# Side-chain replacements in a nanobody against a Vagococcus LytTR-type domain

A loop tyrosine, contacted by five residues of the starting nanobody, was the most distinctive feature of the site on the target, an HTH LytTR-type domain-containing protein from Vagococcus. All structures and binding effects described here came from computed models of the interface, and none was measured.

Target sequence: MNTYVKVNNHISNATIHFLKNHLYITSHQGYFKGQTISLKCQDIYYVTSTSVFGGKQICFSYENTYYTLYTQGLGMADYFERHLGL

Starting nanobody: QVQLVESGGGSVQAGGSLRLSCAASGVTSRIYFMGWFRQAPGKQREFVAAINLNLGYTYYADSVKGRFTITRDNAKNTMYLQMDSLKPEDTAVYYCNALARTERGNSAEYWGQGTQVTVSS

Predicted complex (target, then binder):
Amino acid sequence: MNTYVKVNNHISNATIHFLKNHLYITSHQGYFKGQTISLKCQDIYYVTSTSVFGGKQICFSYENTYYTLYTQGLGMADYFERHLGL
Amino acid sequence: QVQLVESGGGSVQAGGSLRLSCAASGVTSRIYFMGWFRQAPGKQREFVAAINLNLGYTYYADSVKGRFTITRDNAKNTMYLQMDSLKPEDTAVYYCNALARTERGNSAEYWGQGTQVTVSS
């Protein structure tokens, strides 16, 4: 899936997918351009989902880094929420 | 509405153990995450341990790994924190925390009143 991700204070467009209990984030621009971040789902915690204009913001912590996934439409939000245990 | 009540705090010598409990009541069926945070005087509140109730994952701050164990009694909507090998640095007010889904699909956050843990050297 392709959407915007905020990593601490940096927003970038990224490809995001879940595979075998990992969340993969591949940035297409800016900070970490072209690099894939791999997060173990078992280490992703304090997951929240909040309705905002046009979608949901799904926020979580991994180690000392704070992430926000900006979703569009019900399908993308449901996909993230199911894999993150909401 | 969810209510959280902590118990089990107290004073112990360094190297000792305590077991904290957090009982959840009210609309508990939508709780998906429960955890413990702590705050020492003059410091920011910090994460200690948690459990994702839907996926079963447990989480620990590096400072407590191997010493603290979080568990859950599903039948009683109660979460426990077993704290072993306690250190003076563990002295804090410990707060129970829960995240639940609202009927509209948002996350709502709940906190207990806190229980004091004091570890003497």
């Amino acid at each position: 899936m392709n959407t915007y991700v905020k990593v601490n204070n940096h927003i970038s467009n990224a490809t995001i997918h879940f595979l075998k209990n990992h969340l993969y984030i591949t940035s297409h621009q800016g900070y970490f351009k072209g690099q894939t971040i791999s997060l173990k789902c078992q280490d992703i915690y304090y997951v929240t989902s909040t309705s905002v204009f046009g979608g949901k913001q799904i926020c979580f912590s991994y180690e000392n880094t704070y992430y926000t996934l900006y979703t569009q439409g019900l399908g993308m939000a449901d996909y993230f929420e199911r894999h993150l245990g909401l | 509405q969810v209510q959280l009540v902590e118990s089990g705090g107290g004073s112990v010598q360094a190297g000792g153990s305590l077991r904290l409990s957090c009982a959840a009541s009210g609309v508990t069926s939508r709780i998906y995450f429960m955890g413990w945070f702590r705050q020492a005087p003059g410091k920011q509140r910090e994460f200690v341990a948690a459990i994702n109730l839907n996926l079963g994952y447990t989480y620990y701050a590096d400072s407590v790994k191997g010493r603290f164990t979080i568990t859950r009694d599903n039948a009683k909507n109660t979460m426990y924190l077993q704290m072993d090998s306690l250190k003076p640095e563990d002295t804090a007010v410990y707060y129970c925390n829960a995240l639940a889904r609202t009927e509209r699909g948002n996350s709502a956050e709940y906190w207990g009143q806190g229980t004091q843990v004091t570890v003497s050297s």

Residues were numbered sequentially along each chain, without an antibody numbering scheme. The tyrosine, target Tyr46, lay between a short helix carrying Gln42 and Asp43 and a strand running from Thr48 to Ser51. The target's C-terminal residues formed another side of the site. Each variant was compared with its parent, the best design up to that point.

1. N52S and Y57L, both in CDR2, sharply decreased predicted affinity. In the parent, Asn52 hydrogen-bonded to the backbone of target Leu84, and Tyr57 lay against target Cys41 and Gln42. The smaller side chains may have fallen short of these partners, but the variant had no reliable pose to confirm this.

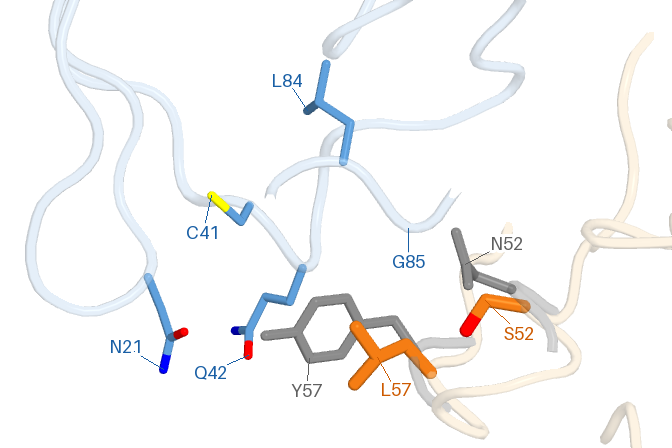
Y57L and N52S overlaid on the parent's pose near target Cys41, Gln42 and Leu84, with old side chains gray, new ones orange and target residues blue. Dashes in these pictures mark polar contacts in a single prediction; only those that persist from model to model count as bonds in the text.

2. T58E in CDR2, with L99D and R101S in CDR3, was predicted to be very harmful. Thr58 had only grazed target Gln42, but Leu99 had rested on target Tyr46 and Thr48, and Arg101 had formed a salt bridge with target Glu81. No dependable pose emerged, plausibly because a charge entered a nonpolar contact while the ion pair was removed.

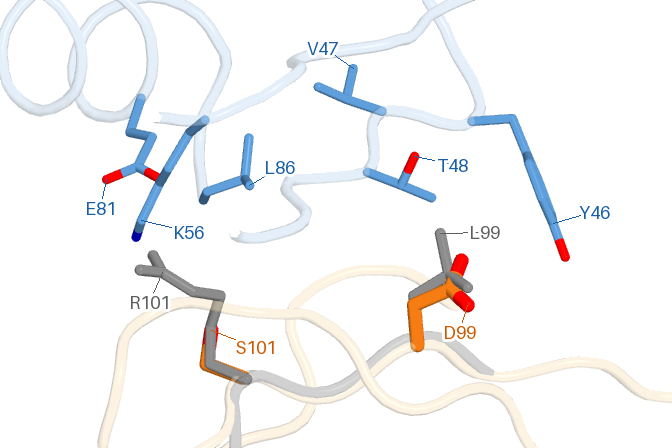
L99D and R101S overlaid on the parent's pose near target Tyr46, Thr48 and Glu81.

3. With Y59D in CDR2 and S107P in CDR3, predicted affinity fell steeply, and the pose became uncertain. Tyr59 had covered target Asp43 to Tyr45, so an aspartate there risked repulsion from Asp43. Ser107 had paired backbone to backbone with target Ser49, an arrangement that proline, lacking an amide hydrogen, could disrupt.

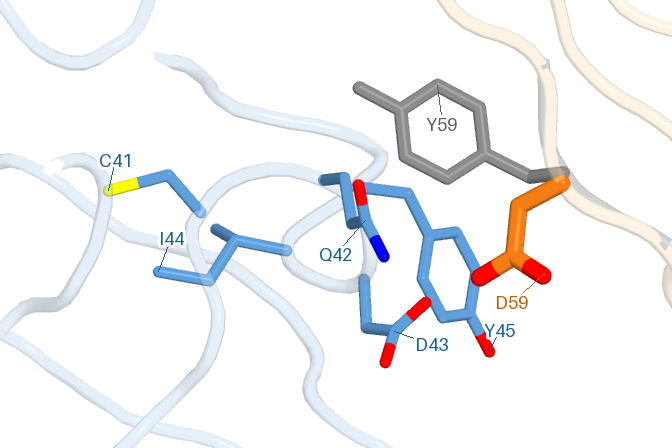
Y59D overlaid on the parent's pose beside target Asp43, Ile44 and Tyr45.

4. Y32S in CDR1 and Y57R lowered predicted affinity. Tyr32 had hydrogen-bonded to the backbone of target Val47 and leaned on target Leu86, whereas serine made no stable contact. Arg57 gained a salt bridge to target Asp43 and a hydrogen bond to the Gln42 backbone, but binder Asn54 and Leu55 lost hold of target Gly85 and Leu84, respectively. The gains apparently did not offset the losses around the target's C-terminus.

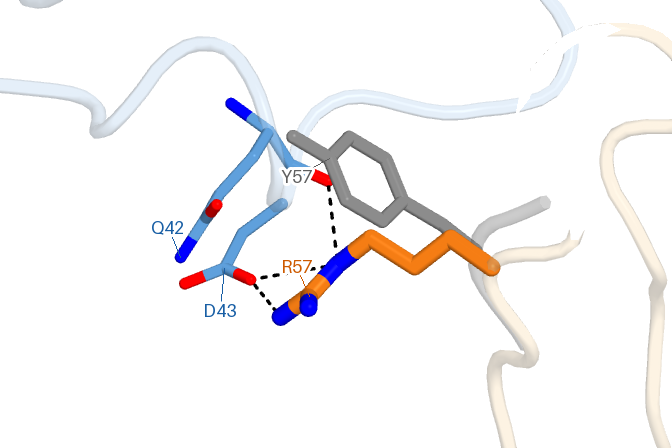
Y57R beside target Gln42 and Asp43, with the parent overlaid on the new pose.

5. Y32I and Y57S produced a large drop in predicted affinity. The binder could not be placed with confidence. Isoleucine could not supply Tyr32's side-chain hydrogen bond, and serine offered little surface to target Cys41 and Gln42, so either loss could have contributed.

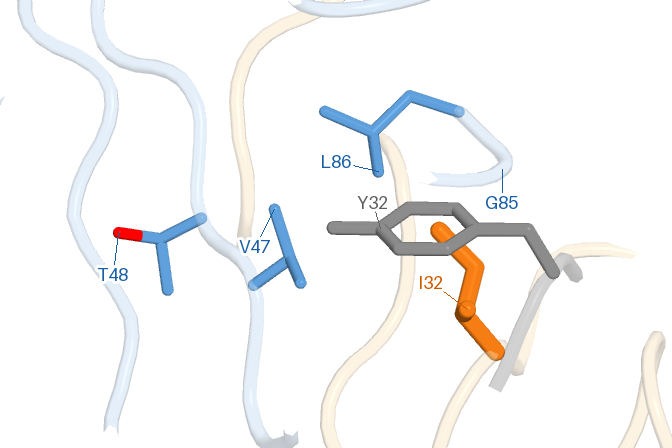
Y32I near target Val47 and Leu86.

6. Predicted affinity decreased greatly with L99M and R101Y, and no trustworthy pose was found. Methionine kept position 99 nonpolar, although more flexible. Tyrosine could not reproduce the salt bridge to target Glu81, which may have outweighed any relief from removing Arg101's positive charge near target Lys56.

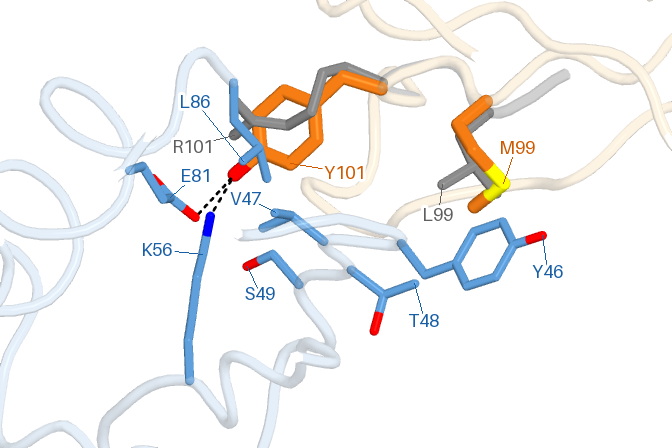
R101Y and L99M near target Tyr46, Lys56 and Glu81.

7. F33W in CDR1 and N97L in CDR3 increased predicted affinity, and this variant became the parent. Leu97 gave up asparagine's hydrogen bond to target Tyr46 but still lay against it. Trp33 also met Tyr46, although it lost phenylalanine's contact with target Tyr45. Elsewhere, binder Tyr57 gained a hydrogen bond to target Asn21, while binder Tyr59 left target Ile44. A more nonpolar enclosure of the Tyr46 ring was a plausible explanation, though neither replacement was tested alone.

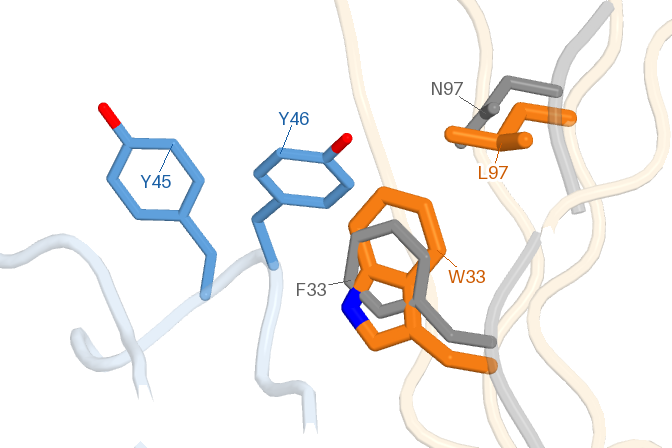
F33W and N97L beside target Tyr45 and Tyr46.

8. The pair Y32L and Y57I was predicted to be strongly harmful. No reliable pose remained. Both side chains were still hydrophobic, but neither could make the tyrosines' hydrogen bonds, to target Val47 and Asn21 respectively, suggesting that nonpolar bulk was insufficient at one or both positions.

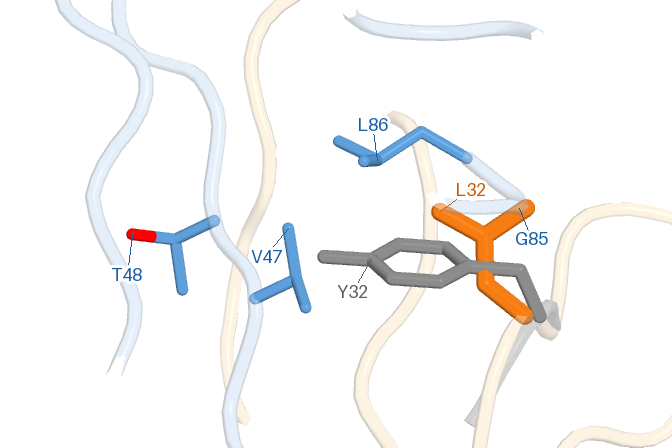
Y32L overlaid on the parent's pose near target Val47 and Leu86.

9. N54L and L55I in CDR2, together with L99E, greatly reduced predicted affinity and left the pose unresolved. Leucine lacked the amide suited to Asn54's bond with the target Gly85 backbone, and isoleucine reshaped the contact with target Leu84 and Gly85. Glutamate probably suited the ring of target Tyr46 poorly.

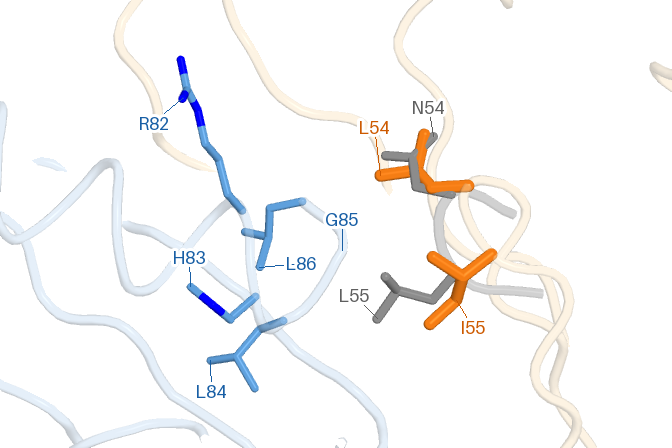
L55I and N54L overlaid on the parent's pose near target Leu84 and Gly85.

10. Predicted affinity fell far below the parent's with Y32A, R101G and the CDR3 replacement G105Y. The first two removed the side chains that had flanked target Leu86. Gly105 had bonded to target Lys56 through its backbone, and a ring there may have crowded the loop, although no credible pose was available to check.

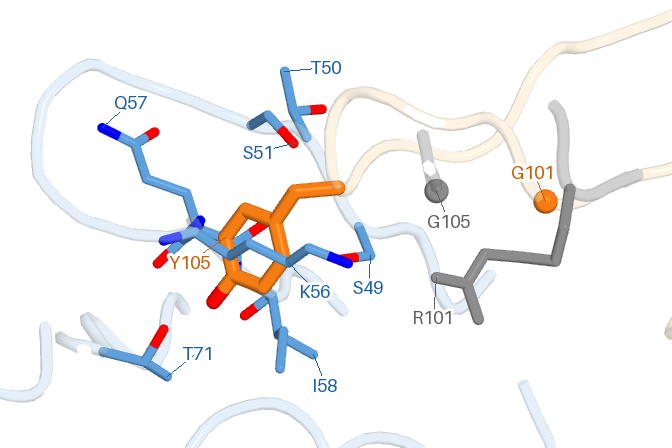
G105Y and R101G overlaid on the parent's pose near target Ser51 and Lys56.

11. Combining L55T, L99V and N106G was predicted to be highly harmful. All three shortened a contacting side chain, and the pose was uncertain. Threonine and valine may have reached target Leu84 and Tyr46 less well, while glycine removed the amide with which CDR3 Asn106 could hydrogen-bond to target Ser51.

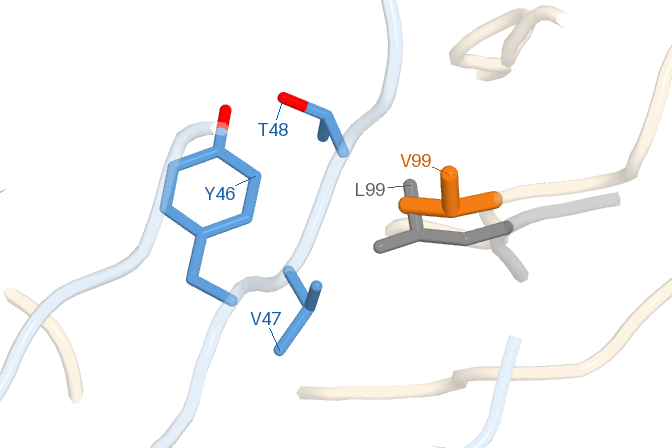
L99V near target Tyr46 and Thr48.

12. Predicted affinity rose with T58Y, L99I and N106D, and all three were carried forward. Ile99 touched target Thr48 as well as Tyr46. Asp106 kept the hydrogen bonds to the side chain and backbone of target Ser51, for which a carboxylate is a good acceptor, and settled against Thr50 and Ser51. Tyr58 still only brushed target Gln42, so the visible gains lay in CDR3, though their shares were unknown.

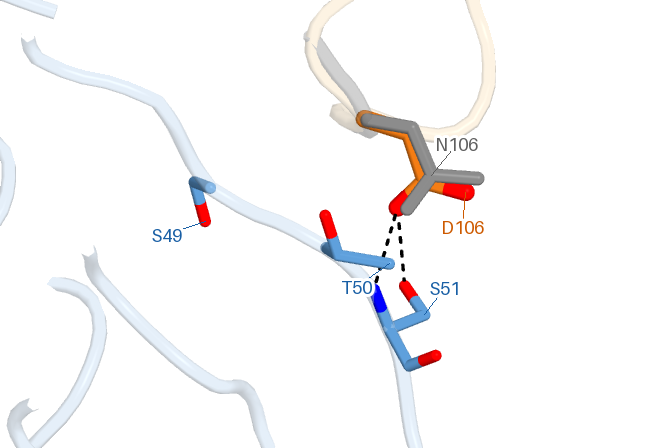
N106D beside target Thr50 and Ser51.

13. W33F, N52D and S107R caused a steep decrease in predicted affinity, with no dependable pose. Phenylalanine offered target Tyr46 a smaller ring, and aspartate could not donate a hydrogen bond to the target Leu84 backbone as asparagine could. Arginine may have been too large for Ser107's place against the target strand.

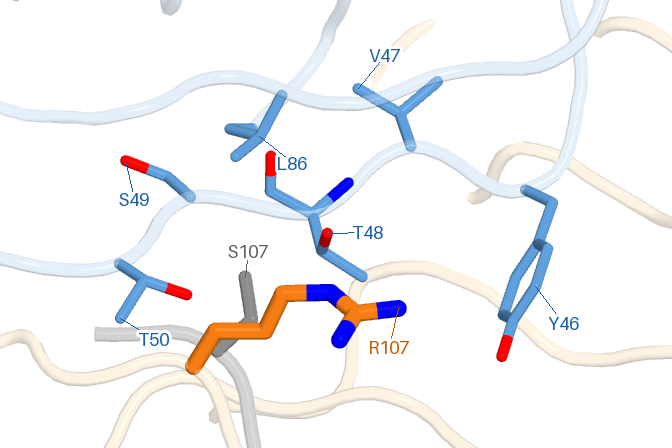
S107R overlaid on the parent's pose near target Thr48 and Ser49.

14. The reversions W33F and D106N were together predicted to be harmful. Phe33 touched both target Tyr45 and Tyr46, and Asn106 retained the hydrogen bonds to target Ser51 but no longer nestled against Thr50 and Ser51. The result supported tryptophan, aspartate or both, without separating them.

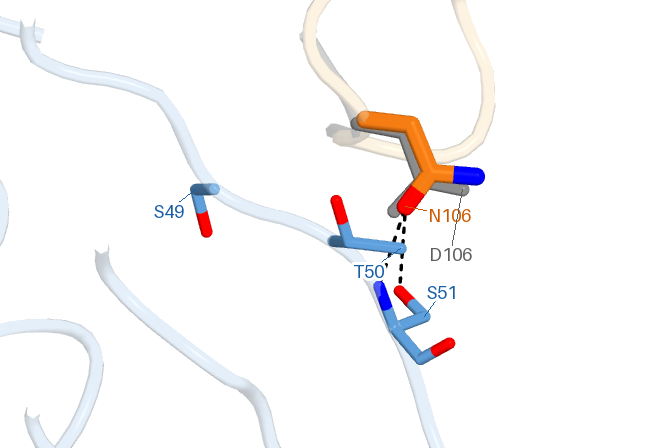
D106N beside target Thr50 and Ser51.

15. Y59A with I99L raised predicted affinity, giving a new parent. Alanine surrendered the tyrosine's contact with target Tyr45 and only skimmed Gln42 and Asp43, while Leu99 kept the same partners as isoleucine. Binder Trp33 now reached target Tyr45, and the backbone of Tyr58 hydrogen-bonded to target Gln42. Removing the ring may have let its neighbours settle closer.

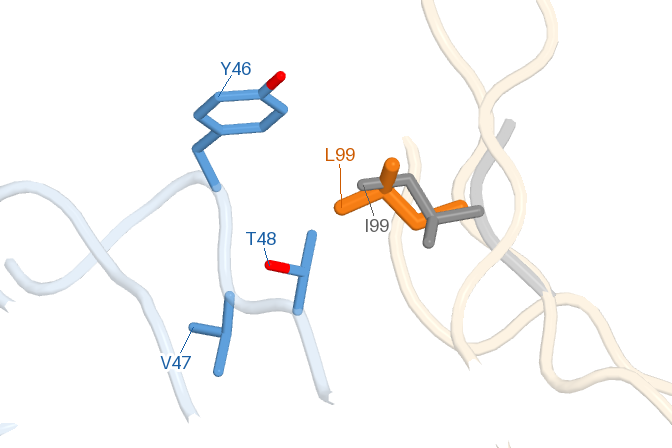
I99L beside target Tyr46 and Thr48.

16. Predicted affinity dropped sharply with Y57P and S107T. Thr107 preserved serine's contacts with the target strand, but Pro57 lost target Asn21 and Cys41, retaining only Gln42. Binder Tyr58 also lost its backbone bond, and Asp106 its close fit against target Thr50 and Ser51. Proline was the likelier cause, although threonine could have disturbed the adjacent Asp106.

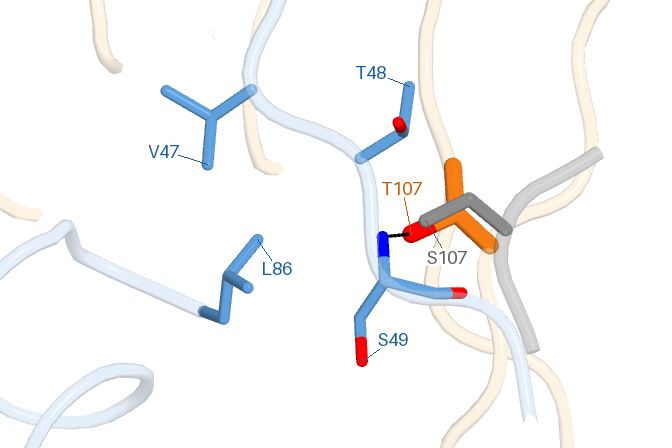
S107T beside target Thr48 and Ser49.

17. Y57D and Y58N were predicted to be severely harmful, and the binder had no well-defined pose. Tyr58 had bonded through its backbone, which asparagine could in principle still do. Aspartate removed the ring spanning target Asn21, Cys41 and Gln42, and probably brought a negative charge near target Asp43.

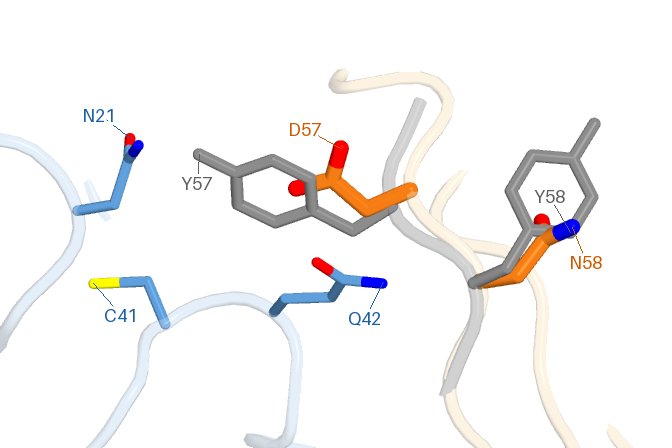
Y57D and Y58N overlaid on the parent's pose near target Asn21, Cys41 and Gln42.

18. With N54D and R101Y, predicted affinity decreased greatly. No reliable pose was obtained. The binder lost an amide donor beside target Gly85 and the partner of target Glu81, while gaining a negative charge that may have been unwelcome near the target's acidic terminus.

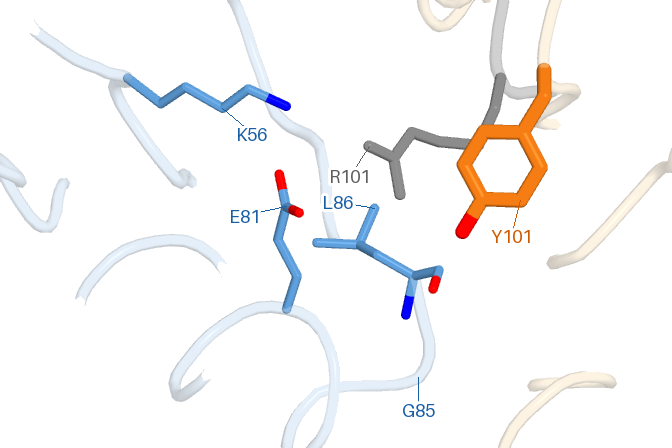
R101Y overlaid on the parent's pose near target Lys56, Glu81 and Leu86.

19. A59Y and D106N brought a large fall in predicted affinity. Tyr59 spread across target Gln42 to Tyr45 and bonded to the Ile44 backbone, but the Trp33 contact with target Tyr45 and the Tyr58 bond to target Gln42 disappeared. Asn106 kept all of aspartate's contacts. Competition between Tyr59 and its neighbours was plausible, but the contacts did not explain the size of the fall.

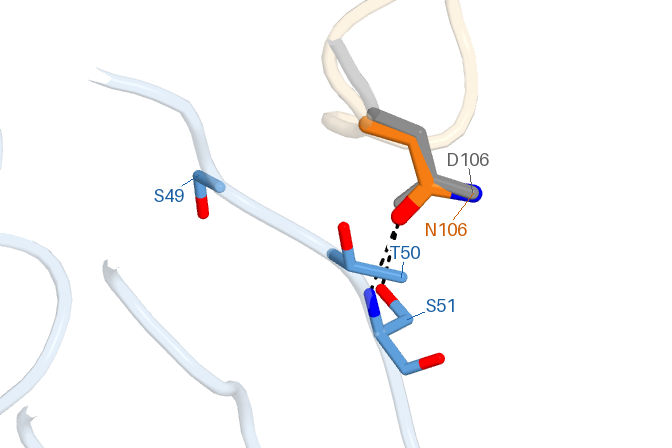
D106N beside target Ser49, Thr50 and Ser51.

The best design was variant 15, which differed from the start by F33W, T58Y, Y59A, N97L and N106D. Its interface was modelled with confidence, and its predicted affinity was far higher than that of the starting nanobody.

Final nanobody: QVQLVESGGGSVQAGGSLRLSCAASGVTSRIYWMGWFRQAPGKQREFVAAINLNLGYYAYADSVKGRFTITRDNAKNTMYLQMDSLKPEDTAVYYCLALARTERGDSAEYWGQGTQVTVSS

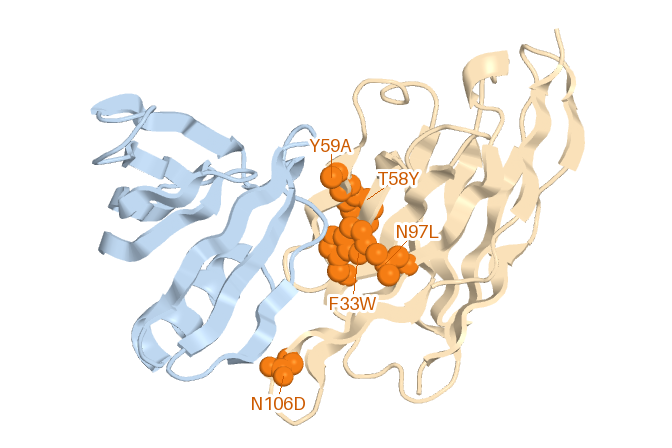
The final complex, with the target pale blue, the binder pale orange and the side chains that differ from the start shown as orange spheres.

Because replacements were always combined, the preferences of this target remained inferences. The predictions favored enclosing target Tyr46 with a large aromatic residue at binder position 33 and leucine-sized nonpolar residues at 97 and 99, with Glu109 supplying a hydrogen bond. Along the target strand, they favored Gly105, a short acceptor such as Asp106, and Ser107 paired with the backbone of Ser49. Around the target's C-terminus, they favored the amides Asn52 and Asn54, nonpolar Leu55, and Arg101 opposite Glu81. Tyrosines at binder positions 32 and 57 offered both packing and hydrogen bonds, and every variant that replaced either had lower predicted affinity. A small residue at 59 was favored alongside Tyr58. The changes to avoid, on these predictions, were loss of those two tyrosines or Arg101, acidic residues at 52, 54, 57, 59 or 99, and proline or bulky side chains at 107.